Side-chain swaps in a minibinder against a flavodoxin-like domain

How can a small protein grip a surface where flexible-looking loops mix oily side chains with exposed backbone, beside helices bearing positively charged arginines? That is the problem at this site on a flavodoxin-like domain-containing protein from Actinomycetes.

Target sequence: MRALVVYESSFGNTGQVAQAVWEGMRRRLSDVALLDVAHAPRRLPPELELLVVGAPTQAFGMSRPSTREDARRTAGEDPSDLSFGVREWLRELEPPERPVHAATFDTRIHTPHVPGSAAVGAWRVLRRDGYQVSAEAESFWVLGIRGPLRDGELDRAQSWGTSLVSLLRGPHPIGPVGAPVG

Starting 93-residue minibinder: RRRRSFLDLDDDDDLDDDERIRAIYEDLMRFAPRGAADELADAYRKYARNPDDDDDDFLYFLYRFLKKNEDNEEVSPDEQQYFGRLLAAFFVF

Predicted starting complex, target first:
Amino acid sequence: MRALVVYESSFGNTGQVAQAVWEGMRRRLSDVALLDVAHAPRRLPPELELLVVGAPTQAFGMSRPSTREDARRTAGEDPSDLSFGVREWLRELEPPERPVHAATFDTRIHTPHVPGSAAVGAWRVLRRDGYQVSAEAESFWVLGIRGPLRDGELDRAQSWGTSLVSLLRGPHPIGPVGAPVG
Amino acid sequence: RRRRSFLDLDDDDDLDDDERIRAIYEDLMRFAPRGAADELADAYRKYARNPDDDDDDFLYFLYRFLKKNEDNEEVSPDEQQYFGRLLAAFFVF
Repeated sequence: MRALVVYESSFGNTGQVAQAVWEGMRRRLSDVALLDVAHAPRRLPPELELLVVGAPTQAFGMSRPSTREDARRTAGEDPSDLSFGVREWLRELEPPERPVHAATFDTRIHTPHVPGSAAVGAWRVLRRDGYQVSAEAESFWVLGIRGPLRDGELDRAQSWGTSLVSLLRGPHPIGPVGAPVG
Repeated sequence: RRRRSFLDLDDDDDLDDDERIRAIYEDLMRFAPRGAADELADAYRKYARNPDDDDDDFLYFLYRFLKKNEDNEEVSPDEQQYFGRLLAAFFVF
């Protein structure tokens, strides 16, 4: 496993983005896993070269037990785990023993322009813990509290995922970074 | 009035997150019930000392502060409306 995408999702929007990112990475790299944060390992495989972390932005940042409860109440659904999300996973994640690239993304509402980003929060934790965070934290826009994603965001997520593979300096990458995407 | 409130800021403004956080803080200090103003000021001072390390905790404090005060009867109707608009803007997914 050379790359791993780990995500948290409350309404499915972040999960759709994570799927699209994983698909984009798979265009250039066959050895990519996609995991819900509830099943993500606390010790990463020693051969891992790229970690991608995705989370919904809740109350300006990475989710907390109370914001997950509020999301459940808003959705009218019964979330499976209120006590665990990307915030807790990153806290428990072992630091890398070798250089590992990391990238982060979130889902957010664009308007009004409020402060805070789960992607930036995760990015800062990963940087502090010794990951190589060359890519800027990325946001994918939802139209409202429950979604849906803005038109074009899944295509943008695929393109972004493809571009992330260029961070890997393996012996011979299949194509140049930024190859045109339709 | 000395400047626009946070909810009046243009989406085209080039304000960073710290500047937007300060704008929210200044608005809330105008409207905070007297007993809550000290708590809010203390939380902001902690954040301002280490913005990159404490912005996440302060933003979560703001969320809890708004939730706690959205039904506060000591707050005027105009202030309740402002809190409701701010809460709606910050409940994101």

Every structure here, and every verdict on binding, is computed rather than measured. Each design makes swaps in the running best binder and is compared with it.

Design 1. Is Y63L predicted to be favourable for binding?

Result: No, unfavourable. In binder helix 3, Y63 rests against target A59, F60 and T67 and hydrogen-bonds to D70. With leucine, no reliable pose emerges, suggesting that the ring or its hydroxyl helps seat the binder.

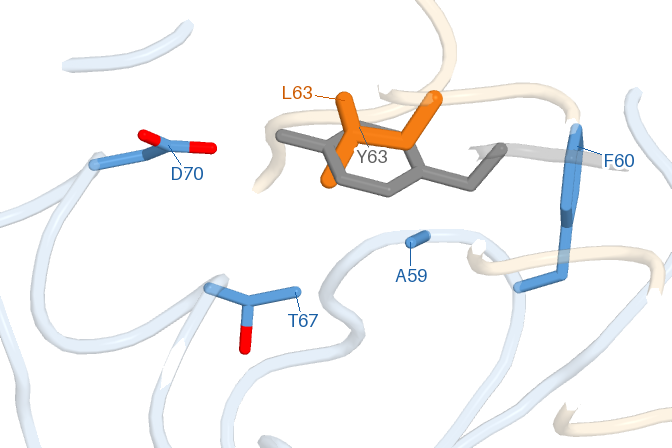
Y63L, with the old side chain gray, the new one orange, and target A59, F60, T67 and D70 blue. Only one of the repeated predictions is pictured each time, with dashes for its possible hydrogen bonds; the text follows the consensus of the predictions, so the two can differ.

Design 2. If we introduce V92S, should we expect improvement?

Result: No, expect no meaningful change. In the binder's tail, serine keeps valine's contacts with target R108 and I109 but loses T57. Valine seems dispensable, though the swap is not kept.

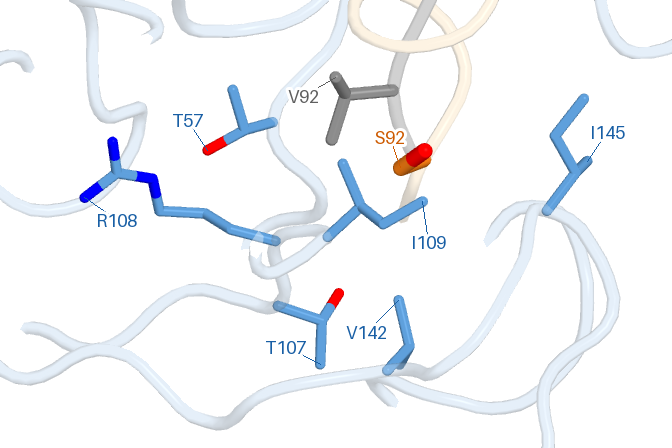
V92S near target T57, R108 and I109.

Design 3. Does D11L+D17W+Y63I reduce the predicted hold on the target?

Result: Yes, it does. The binder can no longer be placed with confidence. Its loop residue D11 only grazes the target beforehand, whereas D17 in helix 1 hydrogen-bonds to the target G116 backbone. Losing Y63 may again matter, but the swaps cannot be separated.

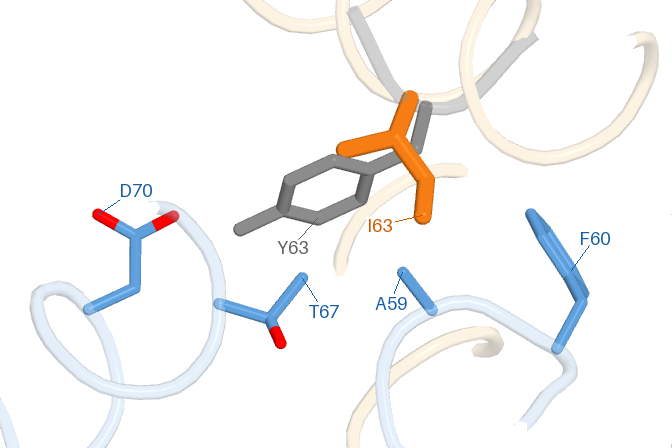
Y63I, overlaid on the earlier pose, near target A59, F60, T67 and D70.

Design 4. Is D55N+Y60F modelled to bind more tightly than the running best?

Result: No, predicted binding is essentially unchanged. In binder helix 3, N55 gives up a salt bridge to target R124. Binder F60 loses the hydrogen bond to target S66 but still lies against R64. Neither polar link appears essential, and neither swap is kept.

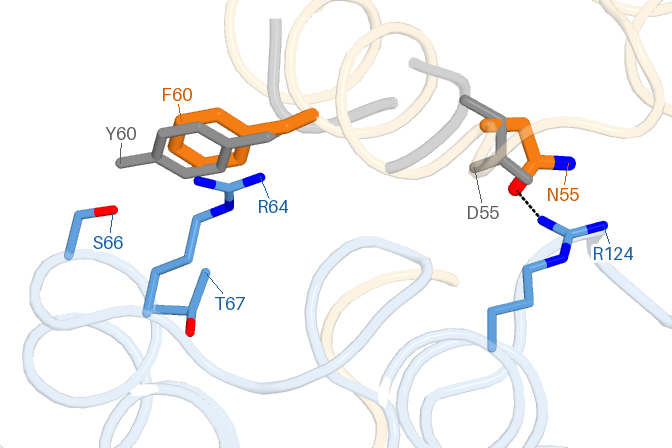
D55N+Y60F near target R64, S66 and R124.

Design 5. Would F6W+D55Y be a favourable change?

Result: Yes, it is predicted to be, and it becomes the running best. Binder Y55 trades the salt bridge for packing along target V120, G121 and R124 and a hydrogen bond to the S117 backbone. Binder D18 and D52 now pair with target R124 and R127, respectively. In the binder's opening loop, W6 loses target P115 but hydrogen-bonds to the H113 backbone. Either new ring could explain the gain.

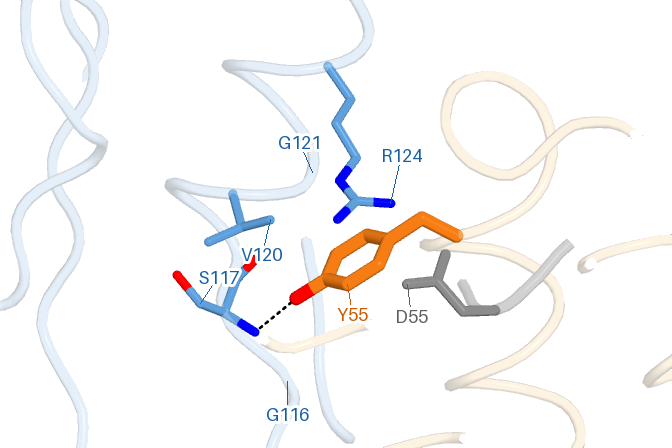
D55Y near target S117, V120, G121 and R124.

Design 6. Should we expect W6Y+D56Y+F93M to improve the binder?

Result: No, expect a large decline. Binder Y6 loses target V114, and Y56 in helix 3 exchanges salt bridges to target R64 and R87 for contacts around S117 and G121. The terminal M93 keeps target F11 and I145 but loses Q58. Removing the charge is a plausible cause, though not an isolated one.

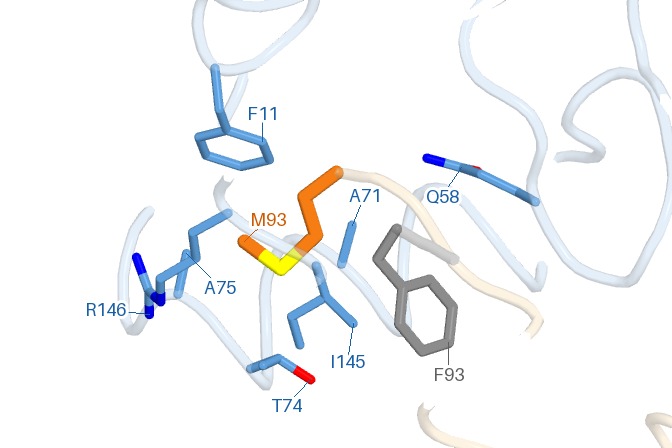
F93M near target F11, Q58, A71 and I145.

Design 7. Does D11W+Y60S+F90Y loosen the modelled hold?

Result: Yes, greatly. The binder shifts: W11 meets target P115 in place of a backbone bond to H113, S60 loses the packing against target R64, and tail residue Y90 leaves target F60, V114 and P115 for A59, T67 and D70. So much moves that no single swap can be blamed.

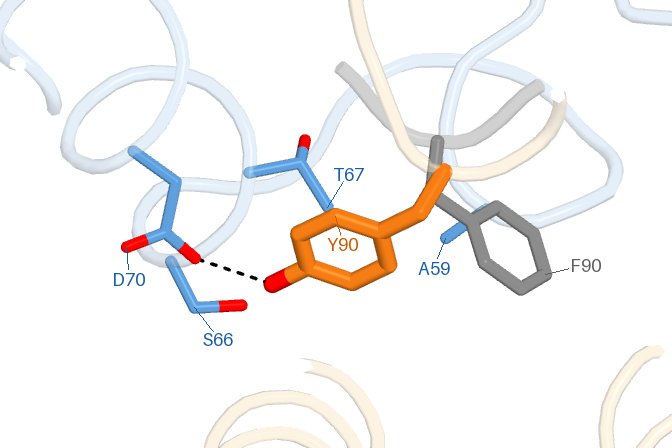
F90Y, with the old binder overlaid on the new pose, near target A59, T67 and D70.

Design 8. Is D17E+V92A+F93Q predicted to bind more tightly than the running best?

Result: Yes, and all three swaps carry forward. Binder E17 preserves the contacts with target P115 and G116, A92 only brushes the target, and Q93 lies against target T57 and R108, away from phenylalanine's place by F11 and I145. These contacts do not explain the gain.

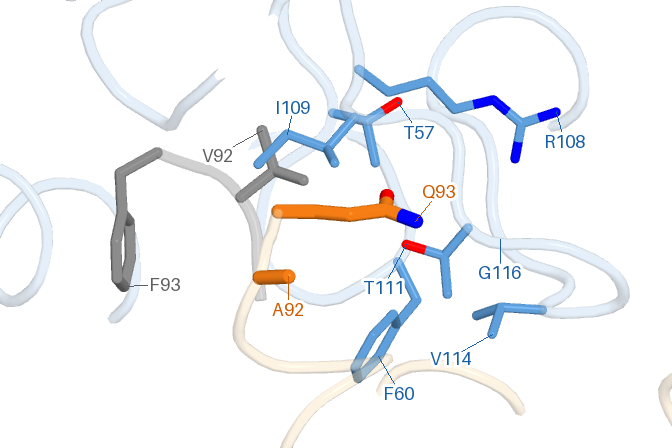
V92A+F93Q, with the old binder overlaid on the new pose, near target T57, R108 and I109.

Design 9. Is F90A computed to be favourable for binding?

Result: Yes, strongly, making this the running best. Phenylalanine touches target F60, V114 and P115. Alanine keeps only F60, but its backbone now hydrogen-bonds to the backbones of target A59 and F60. A small side chain probably lets the tail settle closer to that loop.

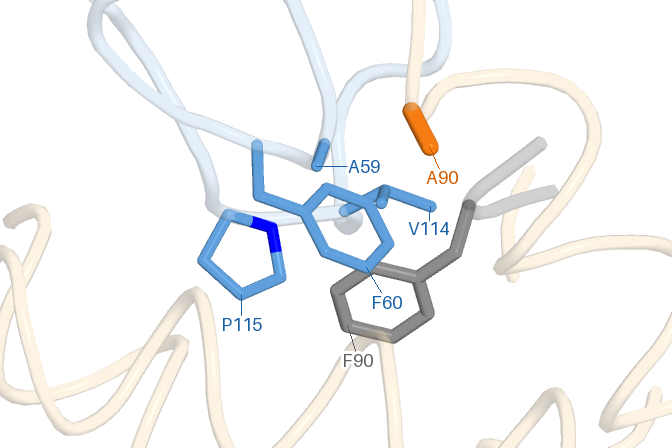
F90A near target A59, F60, V114 and P115.

Design 10. If we introduce F91L, should the binder improve?

Result: No, expect a decline. Tail residue F91 nestles among target Q58, A59, T67 and I145, while leucine merely grazes I145. The broad ring apparently spans a space that leucine cannot fill.

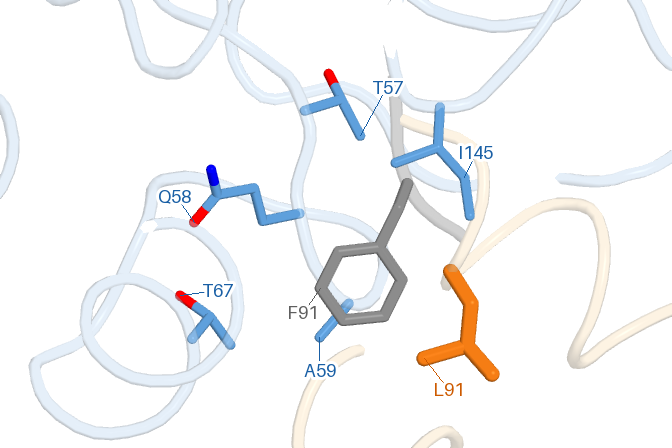
F91L near target Q58, A59, T67 and I145.

Design 11. Does W6L+Y55I reduce the expected hold?

Result: Yes, it does. Binder W6 has no persistent contact by now, and L6 touches target H113. Binder I55 retains target R124 but loses V120, G121 and the S117 hydrogen bond. That points to the missing tyrosine, without proving it.

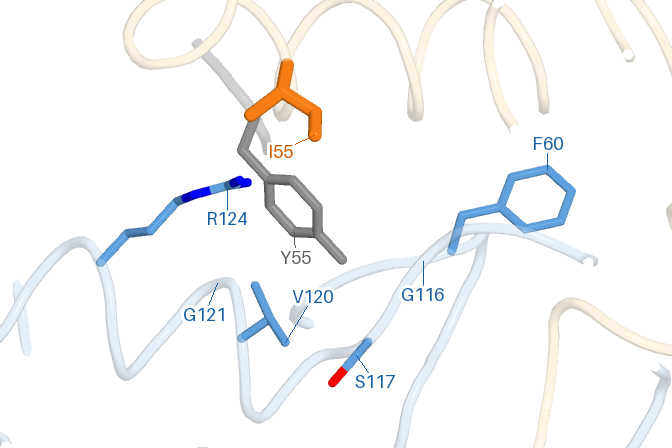
Y55I near target S117, V120, G121 and R124.

Design 12. Does A89I+F91L give tighter predicted binding than the running best?

Result: No, weaker. In binder helix 4, I89 touches target V114 as alanine does, but the pose shifts and L91 leaves the ring's site for target D70. The decline fits that of F91L alone, leaving isoleucine's part unclear.

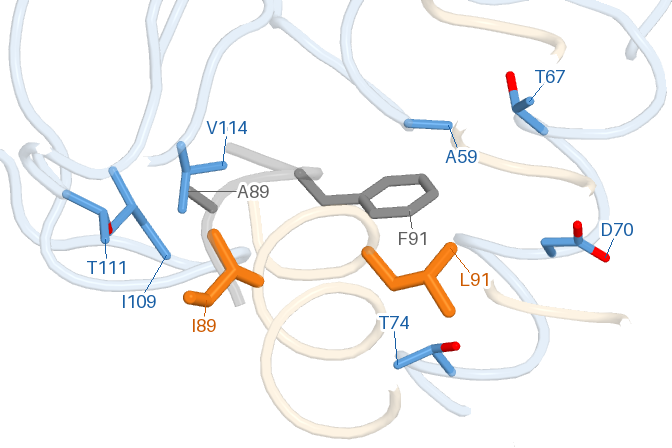
A89I+F91L near target A59, T67, D70 and V114.

Design 13. Would D52E+Y60F be favourable for binding?

Result: It is predicted to be neutral and is not kept. In binder helix 3, E52 keeps the salt bridge to target R127 and still touches R124, though without pairing charges there. Binder F60 preserves tyrosine's contacts with target A59 and R64.

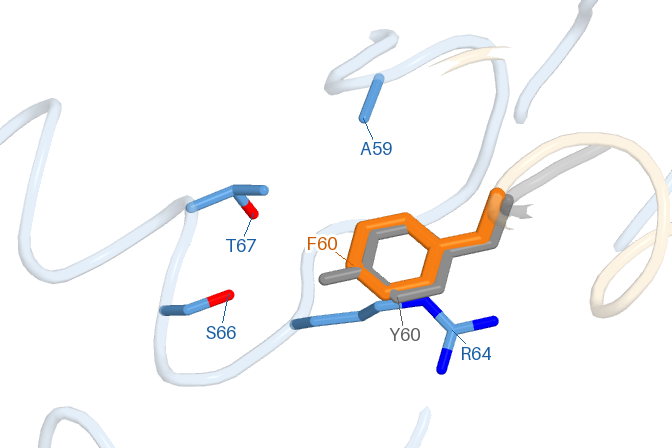
Y60F near target A59, R64, S66 and T67.

Design 14. Should we expect improvement from R20L+Y60F+F91L?

Result: No, expect a decline. In binder helix 1, L20 lies along target H113, V114 and P115 but lacks arginine's hydrogen bond to the P112 backbone. Binder F60 keeps its contacts, while L91 again loses most of the ring's. F91L could account for the outcome by itself.

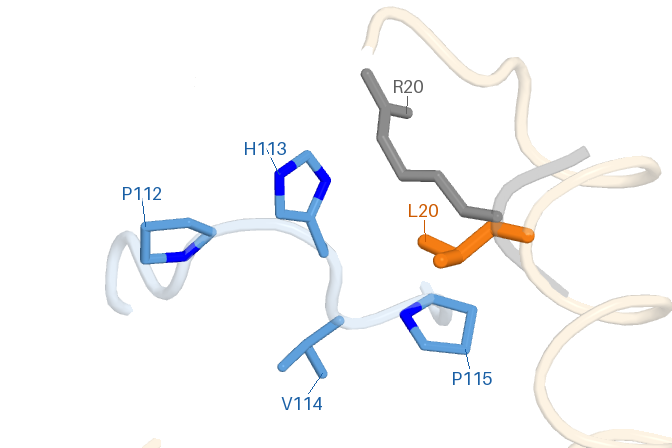
R20L near target P112, H113, V114 and P115.

Design 15. Does A89I alone reduce the modelled hold?

Result: Yes, it does. Isoleucine adds target T111 to its V114 contact, but binder F91 loses target I145 and binder A92 loses its backbone bond to target T107. The extra bulk seems to nudge the tail out of place.

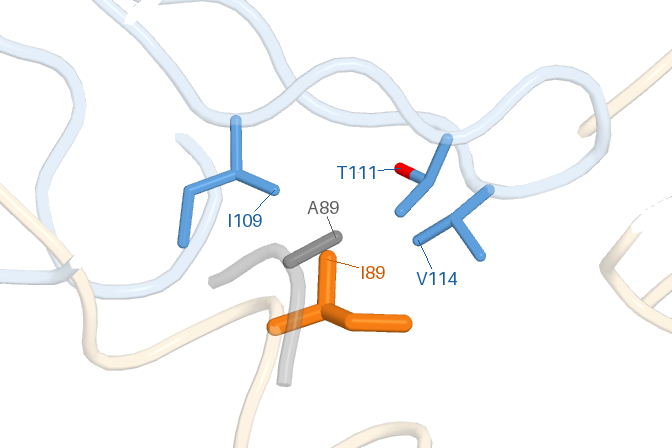
A89I near target I109, T111 and V114.

Design 16. Is Y60F alone predicted to bind more tightly than the running best?

Result: No, expected binding is essentially unchanged, so tyrosine stays. Either ring rests against target A59 and R64, suggesting that the hydroxyl adds little.

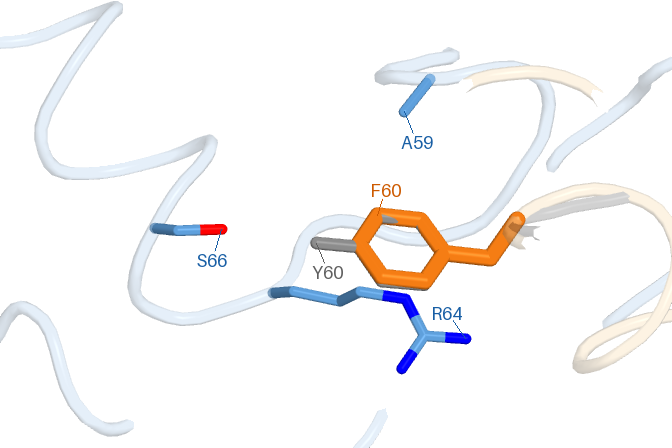
Y60F near target A59, R64 and S66.

Design 17. Is D56E+A90E+Q93N predicted to be favourable?

Result: No, strongly unfavourable. Binder E56 keeps the salt bridge to target R87 but loses R64, and E90 loses both packing and backbone bonding with target F60. Binder Q93, by now against target F11, Q58 and I145, gives way to an asparagine that hydrogen-bonds along target S9 to T14. Those new bonds apparently cannot offset the combined losses.

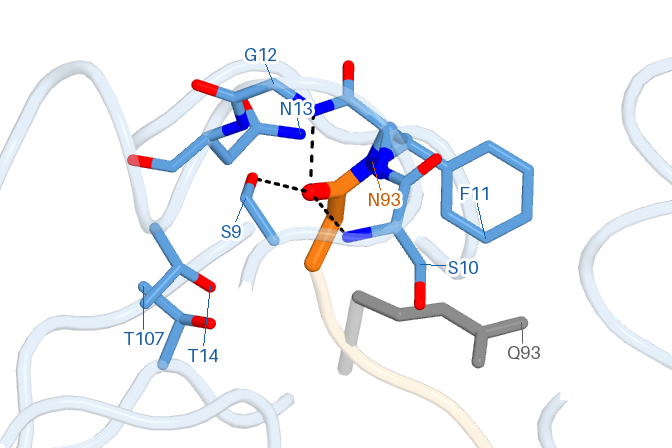
Q93N near target S9, S10, F11, G12, N13 and T14.

The best design overall is design 9, which carries F6W+D17E+D55Y+F90A+V92A+F93Q. It has a confidently modelled interface and is predicted to bind far better than the start.

Final sequence: RRRRSWLDLDDDDDLDEDERIRAIYEDLMRFAPRGAADELADAYRKYARNPDDDYDDFLYFLYRFLKKNEDNEEVSPDEQQYFGRLLAAAFAQ

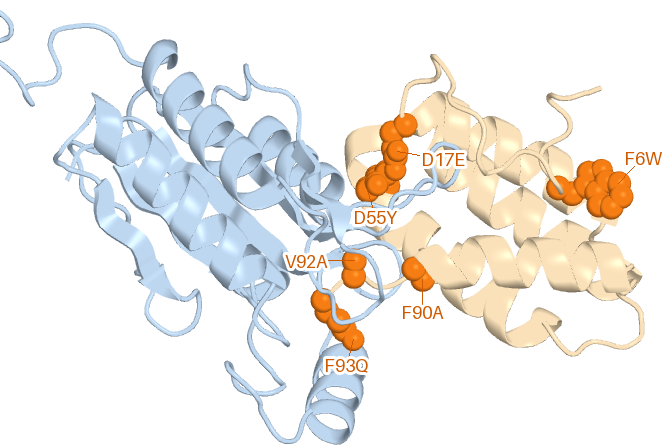
The final complex, with the target pale blue, the binder pale orange and the changed side chains as orange spheres.

The predictions favour a close-fitting binder tail, and single swaps give the clearest evidence: alanine at 90, whose backbone pairs with target A59 and F60, alanine over isoleucine at 89, and phenylalanine over leucine at 91. In helix 3, they favour tyrosine at 63 and accept either tyrosine or phenylalanine at 60.

Less certainly, since these changed only alongside other swaps, they favour binder Y55 against the target's V120 to R124 stretch and binder D56 between target R64 and R87. Binder D18 and D52 meet further arginines, while E17 and R20 hydrogen-bond to the target loop around P115. The changes to avoid are added bulk at binder 89 or 90, aliphatic replacements for the rings at 63 and 91, and probably the loss of Y55 or D56.